# Refining a minibinder against a lipocalin-like protein

The target was a lipocalin-like domain-containing protein from the FCB group.

Target sequence: MNGCSGSDSTSVDDPVEAEPHELEGAWTTTGTDDRYGEASVRMQMKADGDLVVTIDLAVGGTLRFAGEWETQEKMLLLTGTYFEPDGQASATWSVEGDSVMVLRAADGDQQRWRRAG

Starting binder: DQNPYQTLAIIAPIIDRINDAADRIEASGGRNKRAQRELARLLEELKRNARELERAIRRAEAAGYKIQWYVLLARNYVRAVVRDAEDYLRELAQ

The two are predicted to dock like this:
Amino acid sequence: MNGCSGSDSTSVDDPVEAEPHELEGAWTTTGTDDRYGEASVRMQMKADGDLVVTIDLAVGGTLRFAGEWETQEKMLLLTGTYFEPDGQASATWSVEGDSVMVLRAADGDQQRWRRAG
Amino acid sequence: DQNPYQTLAIIAPIIDRINDAADRIEASGGRNKRAQRELARLLEELKRNARELERAIRRAEAAGYKIQWYVLLARNYVRAVVRDAEDYLRELAQ
């Protein structure tokens, strides 16, 4: 590892890997309803396009799902066998002040996710 | 009368125990009959709670609660675990 020759192995088939995407990282939201309960949800959007969703339930218990994420301009695409329909979900995205991701579904439903850690 | 979040909290450890039982069955090359019976028992418990999850989602929707997509994703995951465990036990019985 110490004498690695890196210059001859250069491959630029995915330039996004060299520069972090605005959505890259961890984002959290809280599913709260005084009648229907509470959950903390984390979405980890990794540099390699992997997605991990973690649901921590206030009453105890954790569910974790794996998938993939990518963007096409202002459209966020999530892929995984559990997403509807046909293994894919999508939303328009924007980021406010590098701290809040806003996702808007086609039906106008909107979600706010705070950048974590 | 449980909401979807409470039902998922009950389901999460059941899935963990199903995975543990499946690991014990695999470790024995399919010879661990106690783990097979345990998996079957856990699967029936999971199926009961999966049906309750479906009902809880419908009740919440009927009451005007907006079901978040990650709750629906979790529901789809539960469906997949049930299907996969059913298939696994069926294969072991052959």
């Amino acid at each position: 590892m110490n004498g690695c020759s890196g210059s001859d192995s250069t491959s630029v088939d995915d330039p996004v890997e060299a520069e972090p995407h605005e959505l890259e990282g961890a984002w959290t939201t809280t599913g709260t309803d005084d009648r229907y309960g509470e959950a903390s949800v984390r979405m980890q959007m990794k540099a390699d396009g992997d997605l991990v969703v973690t649901i921590d339930l206030a009453v105890g218990g954790t569910l974790r799902f794996a998938g993939e994420w990518e963007t096409q301009e202002k459209m966020l695409l999530l892929t995984g066998t559990y997403f509807e329909p046909d293994g894919q979900a999508s939303a328009t995205w924007s980021v406010e002040g590098d701290s809040v991701m806003v996702l808007r579904a086609a039906d106008g439903d909107q979600q706010r996710w705070r950048r974590a850690g | 009368d449980q909401n979807p979040y409470q039902t998922l909290a009950i389901i999460a450890p059941i899935i963990d125990r199903i995975n543990d039982a499946a690991d014990r069955i695999e470790a024995s090359g399919g010879r661990n009959k106690r783990a097979q019976r345990e998996l079957a028992r856990l699967l029936e418990e999971l199926k009961r709670n999966a049906r309750e999850l479906e009902r809880a989602i419908r009740r919440a929707e009927a009451a005007g609660y907006k079901i978040q997509w990650y709750v629906l994703l979790a529901r789809n995951y539960v469906r997949a675990v049930v299907r996969d465990a059913e298939d696994y036990l069926r294969e072991l019985a052959q």

All structures and binding outcomes here were predicted by a model, and none was measured in an experiment.

## 1. L8S

L8, in the binder's first helix, rested against target L63. Replacing it with serine was expected to reduce affinity. S8 only grazed target L57, and binder Q68, W69 and Y70 also lost contacts. A small polar side chain probably could not cover this hydrophobic patch.

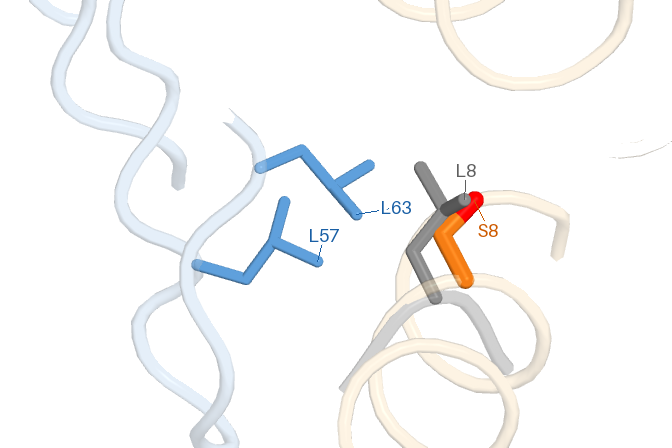
L8S beside target L57 and L63, with the old side chain gray, the new one orange and target residues blue. Only one of the repeated predictions is pictured each time, with dashes for its possible hydrogen bonds; a bond that most other predictions lack is treated as absent in the text.

## 2. N3V/L8W

Loop residue N3 lay against target Y36 and hydrogen-bonded to its backbone, while L8 touched target L63. The model judged this pair much less likely to bind. V3 merely brushed target R35. W8 reached target L57 and L63, but the binder shifted and its A9 and A12 lost their packing. Either tryptophan's bulk or the missing hydrogen bond could have been responsible.

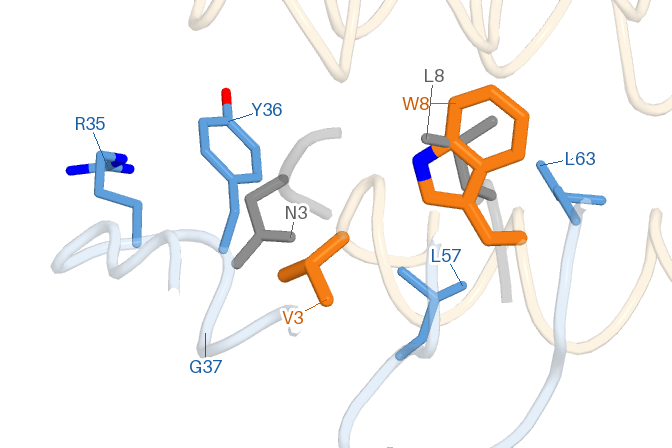
N3V/L8W with target R35, Y36, L57 and L63.

## 3. R75F

In the third helix, R75 formed a salt bridge with target E84. Phenylalanine was predicted to be tolerated, with no clear gain or loss. F75 found no lasting contact, suggesting that the bridge had contributed little. The starting design remained the incumbent.

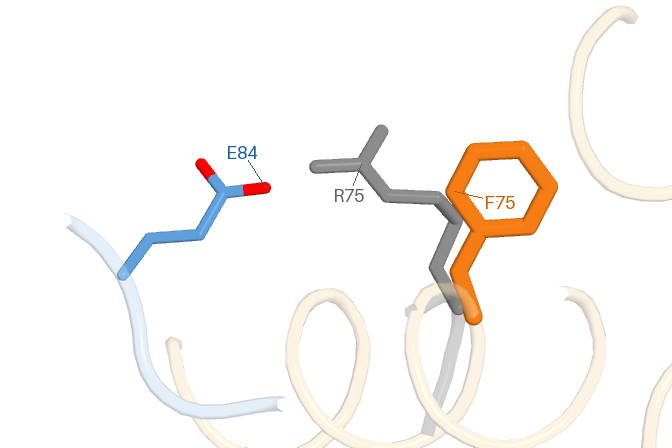
R75F near target E84.

## 4. A80K

A80, further along that helix, touched target Y82. Lysine left the expected affinity about the same and was not kept. K80 reached target T81 as well as Y82, while binder N3 and Q68 lost hydrogen bonds. The position apparently had room for a long side chain without rewarding it.

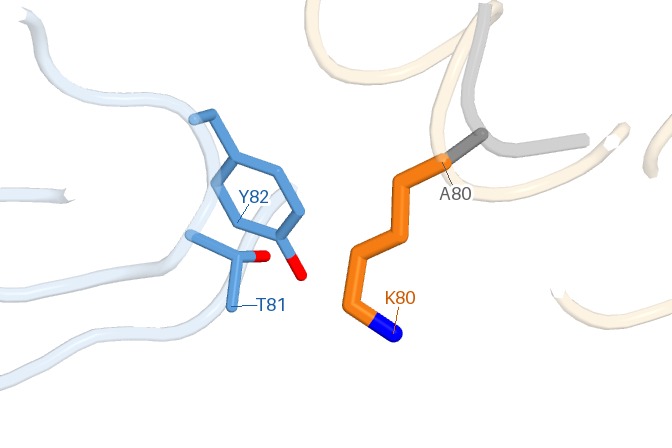
A80K with target T81 and Y82.

## 5. Y65K/Y77F

The binder's loop residue Y65 lay against target D33 and Y36, and its Y77 against target F65 and Y82. Together, the replacements were predicted to be harmless, though not helpful enough to keep. K65 scarcely met target Y36, while F77 preserved both ring contacts. Fresh packing by binder L8 and L73 may have offset the looser loop.

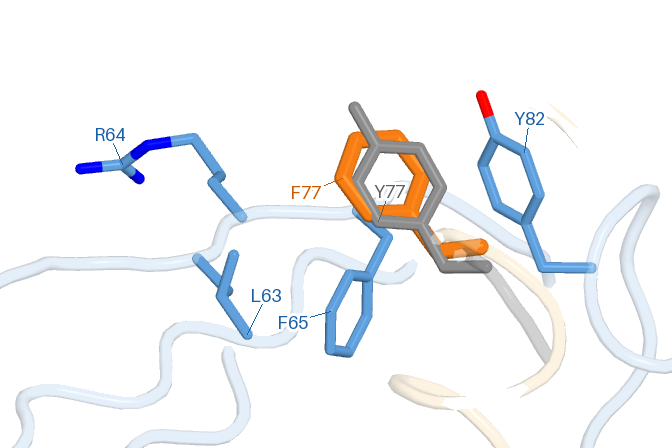
Y77F with target F65 and Y82.

## 6. A74G

A74, in the third helix, sat against target F65. Glycine was expected to enhance affinity, and this design became the incumbent. G74 hardly touched target I55 and L63. Elsewhere, binder Y5 gained hydrogen bonds to the backbones of target E38 and A58, while binder N3, A9 and A60 gave up contacts. Glycine usually destabilizes helices, but removing the methyl group may have let the binder settle better.

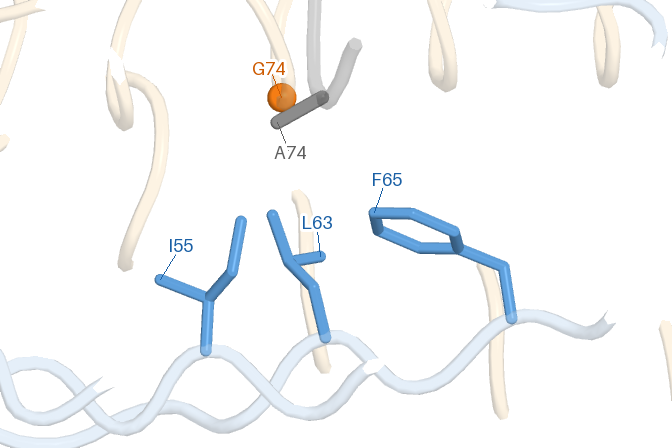
A74G with target I55, L63 and F65.

## 7. A63E/Y65H

The binder's A63, in the second helix, had no stable partner, and its Y65 now leaned on target R35. The pair was predicted to be advantageous and was carried forward. E63 formed a salt bridge with target R35, while H65 hydrogen-bonded to target D33 and nestled against D33, R35 and Y36. Binder Y5 lost its recent hydrogen bonds but met target D33. Matching this charged stretch with polar partners probably helped, though neither replacement was tested alone.

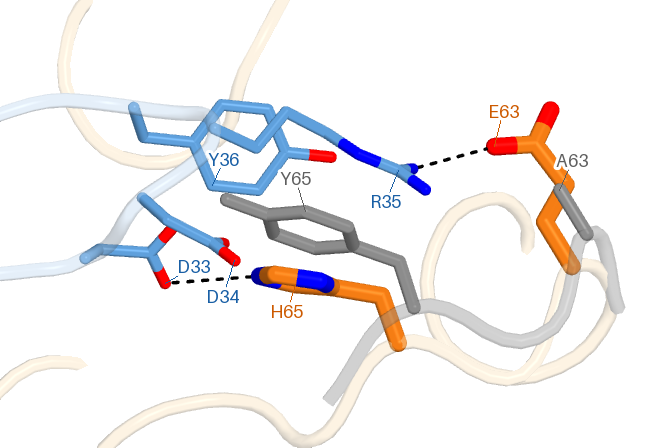
A63E/Y65H with target D33, R35 and Y36.

## 8. A9K/E63V

In the first helix, A9 lay against target G60, while binder E63 paired with target R35. This step was expected to reduce affinity sharply. K9 touched target L57 and hydrogen-bonded to the backbone of V59, but V63 made no lasting contact and binder H65 lost its bond to target D33. The weakened polar cluster, lysine's length or both may have outweighed the new bond.

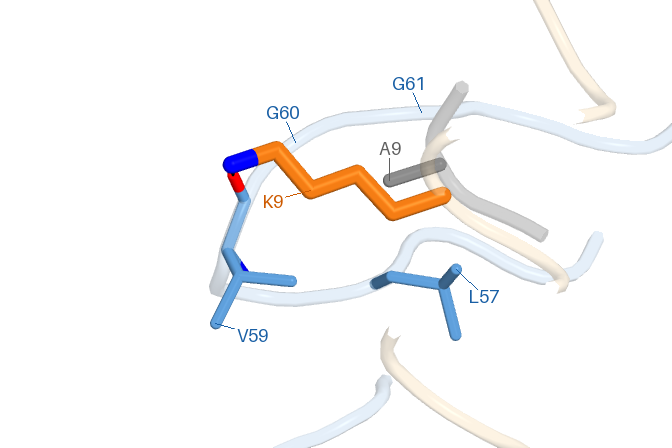
A9K with target L57, V59 and G60.

## 9. Y70E/G74I

Y70, in the third helix, covered target G31, A39, V41 and I55, while G74 barely reached the target. The prediction for this pair was severely damaging. E70 retained only target V41 and I55, placing a charge against nonpolar side chains, which was probably costly. I74 met target I55, L63 and F65, but may have acted as a wedge, since binder L8 lost contact with target L63.

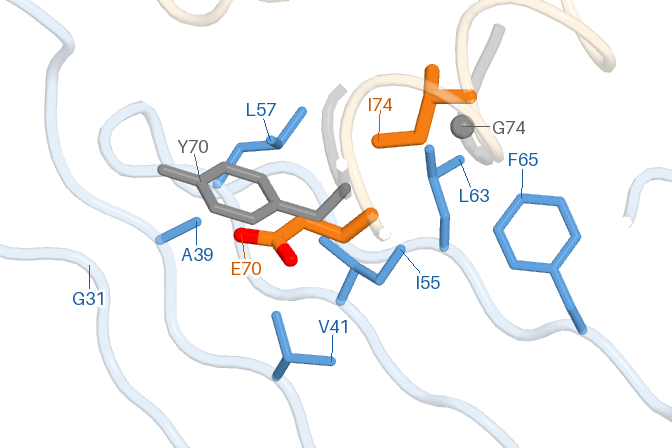
Y70E/G74I with target A39, V41, I55, L63 and F65.

## 10. Q6E/H65R

Q6, in the first helix, touched target V59, and binder H65 engaged target D33, R35 and Y36. By the model, the variant was less likely to bind. E6 had no steady partner. R65 kept target Y36 but brought its positive charge near target R35, whose salt bridge with binder E63 disappeared. Repulsion was a plausible cause, although Q6E may have contributed.

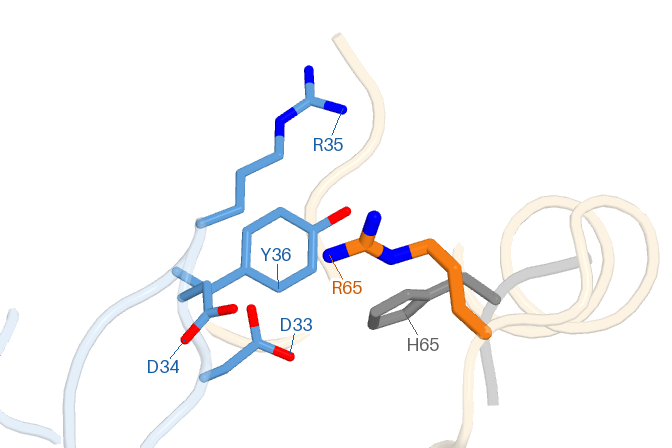
H65R with target D33, R35 and Y36.

## 11. Y5I

Y5, early in the first helix, contacted target D33, Y36 and L57. Isoleucine was predicted to be very harmful. I5 kept the last two contacts but not the first, and binder H65 also lost its hydrogen bond to target D33. A branched, purely nonpolar side chain seemed a poor substitute for a flat, polar ring at this partly charged site.

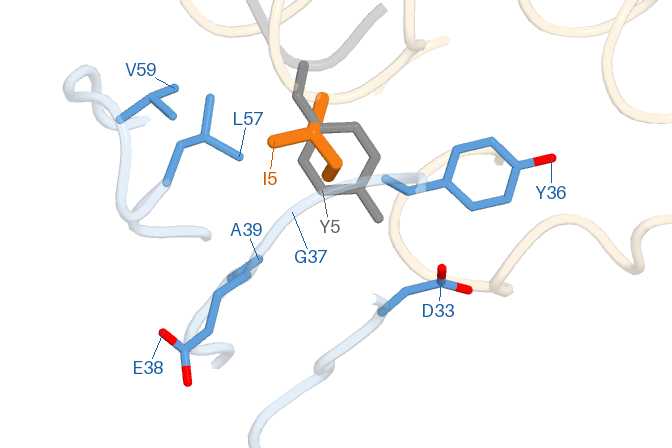
Y5I with target D33, Y36 and L57.

## 12. K66Y/L73H

Loop residue K66 formed a salt bridge with target D109, and L73, in the third helix, fitted against target F65, Y82 and F83. Expected affinity fell steeply with these replacements. Y66 exchanged the bridge for a hydrogen bond, while H73 kept all three neighbors and bonded to the backbone of target Y82. Burying a polar ring among aromatics may have cost more than that bond returned, but the lost charge pair could also have mattered.

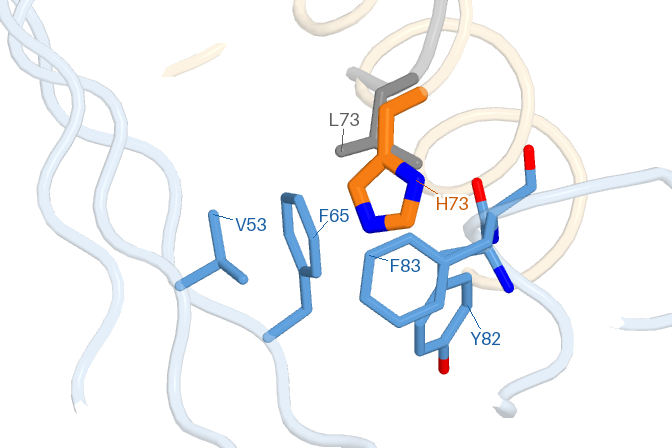
L73H with target F65, Y82 and F83.

## 13. L73S/N76H

L73 occupied that aromatic cluster, while binder N76 touched target Y82 and E84 and hydrogen-bonded to the Y82 backbone. The pair made binding far less likely in the model. S73 reached only target Y82, and H76 moved its hydrogen bond to the backbone of target T81. Lost hydrophobic packing was a likely cause, consistent with step 12, although neither step isolated position 73.

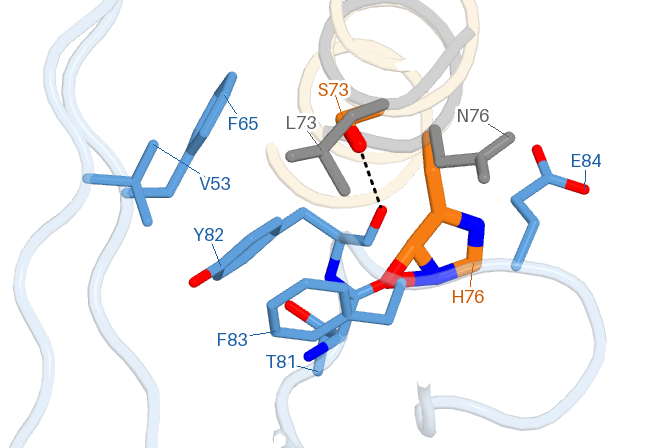
L73S/N76H with target F65, T81, Y82 and F83.

## 14. A9I

A9 rested on target G60. Isoleucine was predicted to be damaging. I9 touched target L57 and V59 instead, and binder Y5 regained backbone hydrogen bonds, but binder L8 lost target L63 and binder E63 lost its salt bridge. The larger side chain probably nudged the first helix out of its close fit.

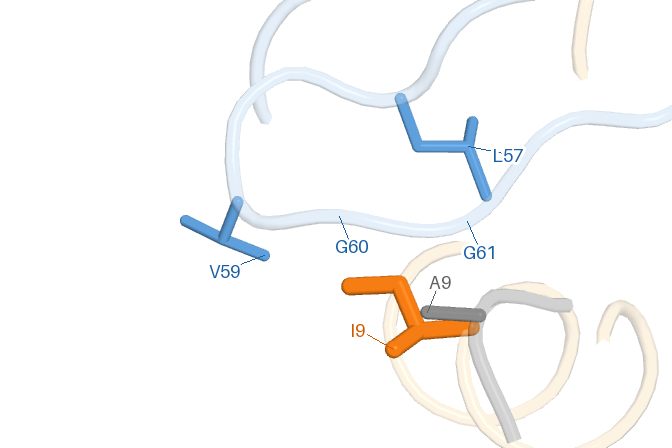
A9I with target L57, V59 and G60.

## 15. A9L/N76L

A9 met target G60, and N76 held the backbone of target Y82. Two leucines were expected to reduce affinity greatly. The binder moved, leaving L9 against target L57 and L76 against target F83, G87 and Q88. Crowding at position 9 and leucine's inability to replace asparagine's hydrogen bond could each have displaced it.

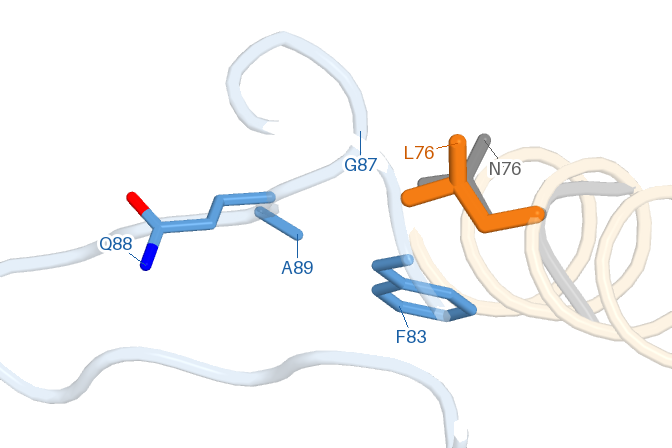
N76L with target F83, G87 and Q88, the old binder overlaid on the new pose.

## 16. A9P/Q68I

Binder A9 touched target G60, and loop residue Q68 touched target D33. The model predicted these replacements to be highly harmful. P9 kept target G60 and added L57, while I68 found no stable partner. Binder W69 lost target V41 but hydrogen-bonded to target Q111. Such modest contact changes hardly explained the drop, though proline may have strained the first helix.

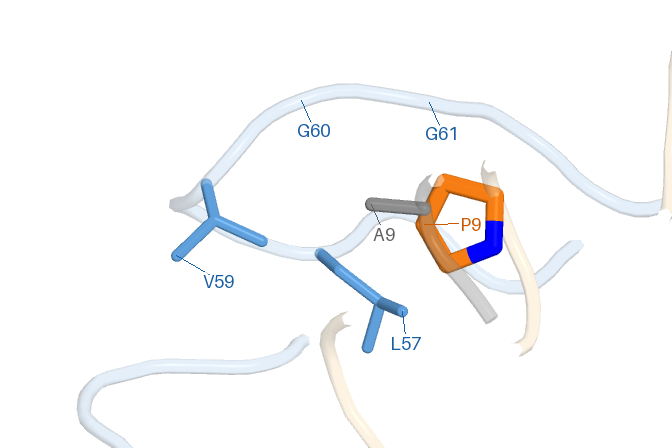
A9P with target L57 and G60.

## 17. Y5H

Y5 lay against target D33, Y36 and L57. With histidine, the binder was more likely to bind, by the model, and became the incumbent. H5 retained target Y36 and L57 and added a hydrogen bond to the Y36 backbone, while binder L8 gained target L57. Unlike isoleucine, histidine probably preserved flat-ring packing while offering a well-placed polar group.

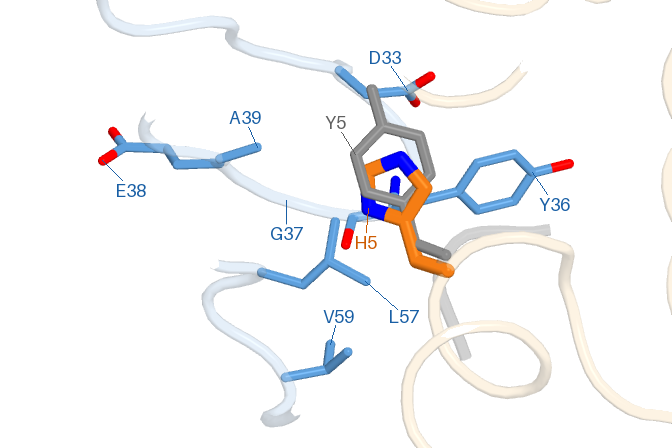
Y5H with target D33, Y36 and L57.

## 18. Y77F

Y77 packed against target F65 and Y82 and now hydrogen-bonded to the backbone of target R64. Phenylalanine was predicted to be tolerated, without clear benefit, so tyrosine stayed. F77 gave up the bond, kept both aromatic neighbors and added target L63. As in step 5, the hydroxyl appeared dispensable.

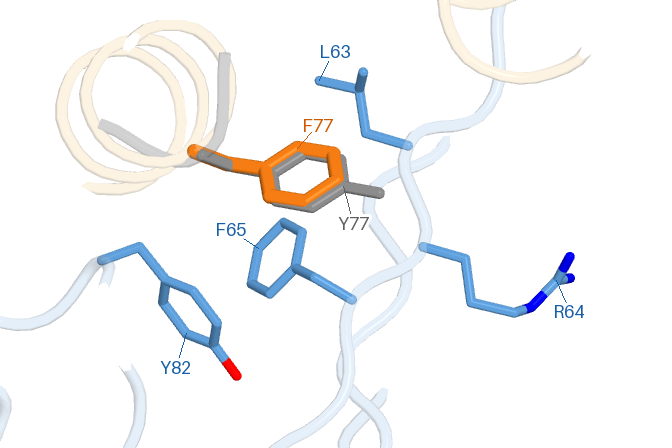
Y77F with target L63, R64, F65 and Y82.

## The final design

The best design came from step 17 and carried Y5H/A63E/Y65H/A74G. It was predicted to be far more likely to bind than the starting design, and the model was confident in its interface.

Final binder: DQNPHQTLAIIAPIIDRINDAADRIEASGGRNKRAQRELARLLEELKRNARELERAIRRAEAEGHKIQWYVLLGRNYVRAVVRDAEDYLRELAQ

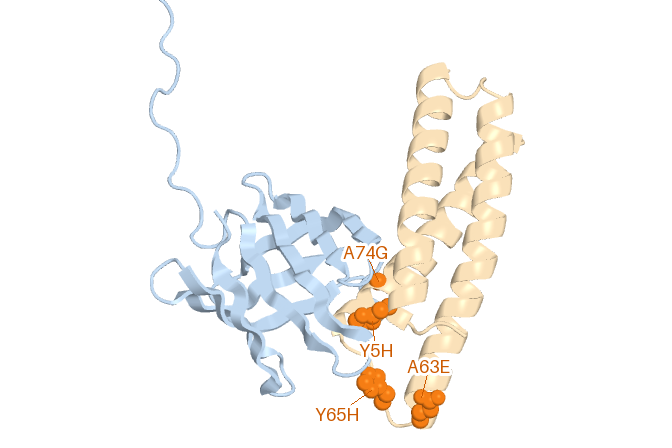
The final complex, with the target pale blue, the binder pale orange and side chains that differ from the start as orange spheres.

## What the target wanted

The predictions favored hydrophobic coverage of the target's strands. Binder L8 covered target L57 and L63, while binder W69 and Y70 met target V41 and its neighbors, although W69 was never varied. Binder L73 and an aromatic ring at 77 lay against target F65 and Y82. Small residues suited the close approaches, with alanine preferred at binder position 9 and glycine at 74.

Around this core, the model favored well-placed polar groups: binder H5 for the backbone of target Y36, binder N76 for that of target Y82, and the binder's E63 and H65 together for target R35 and D33. Binder positions 75 and 80 appeared permissive.

The predictions argued against bulk at binder positions 9 and 74, serine at 8, isoleucine at 5, a charge at 70, polar residues at 73 and a positive charge beside target R35. Several of these warnings rested on paired replacements and were therefore less certain. New contacts often failed to raise predicted affinity when existing ones were disturbed.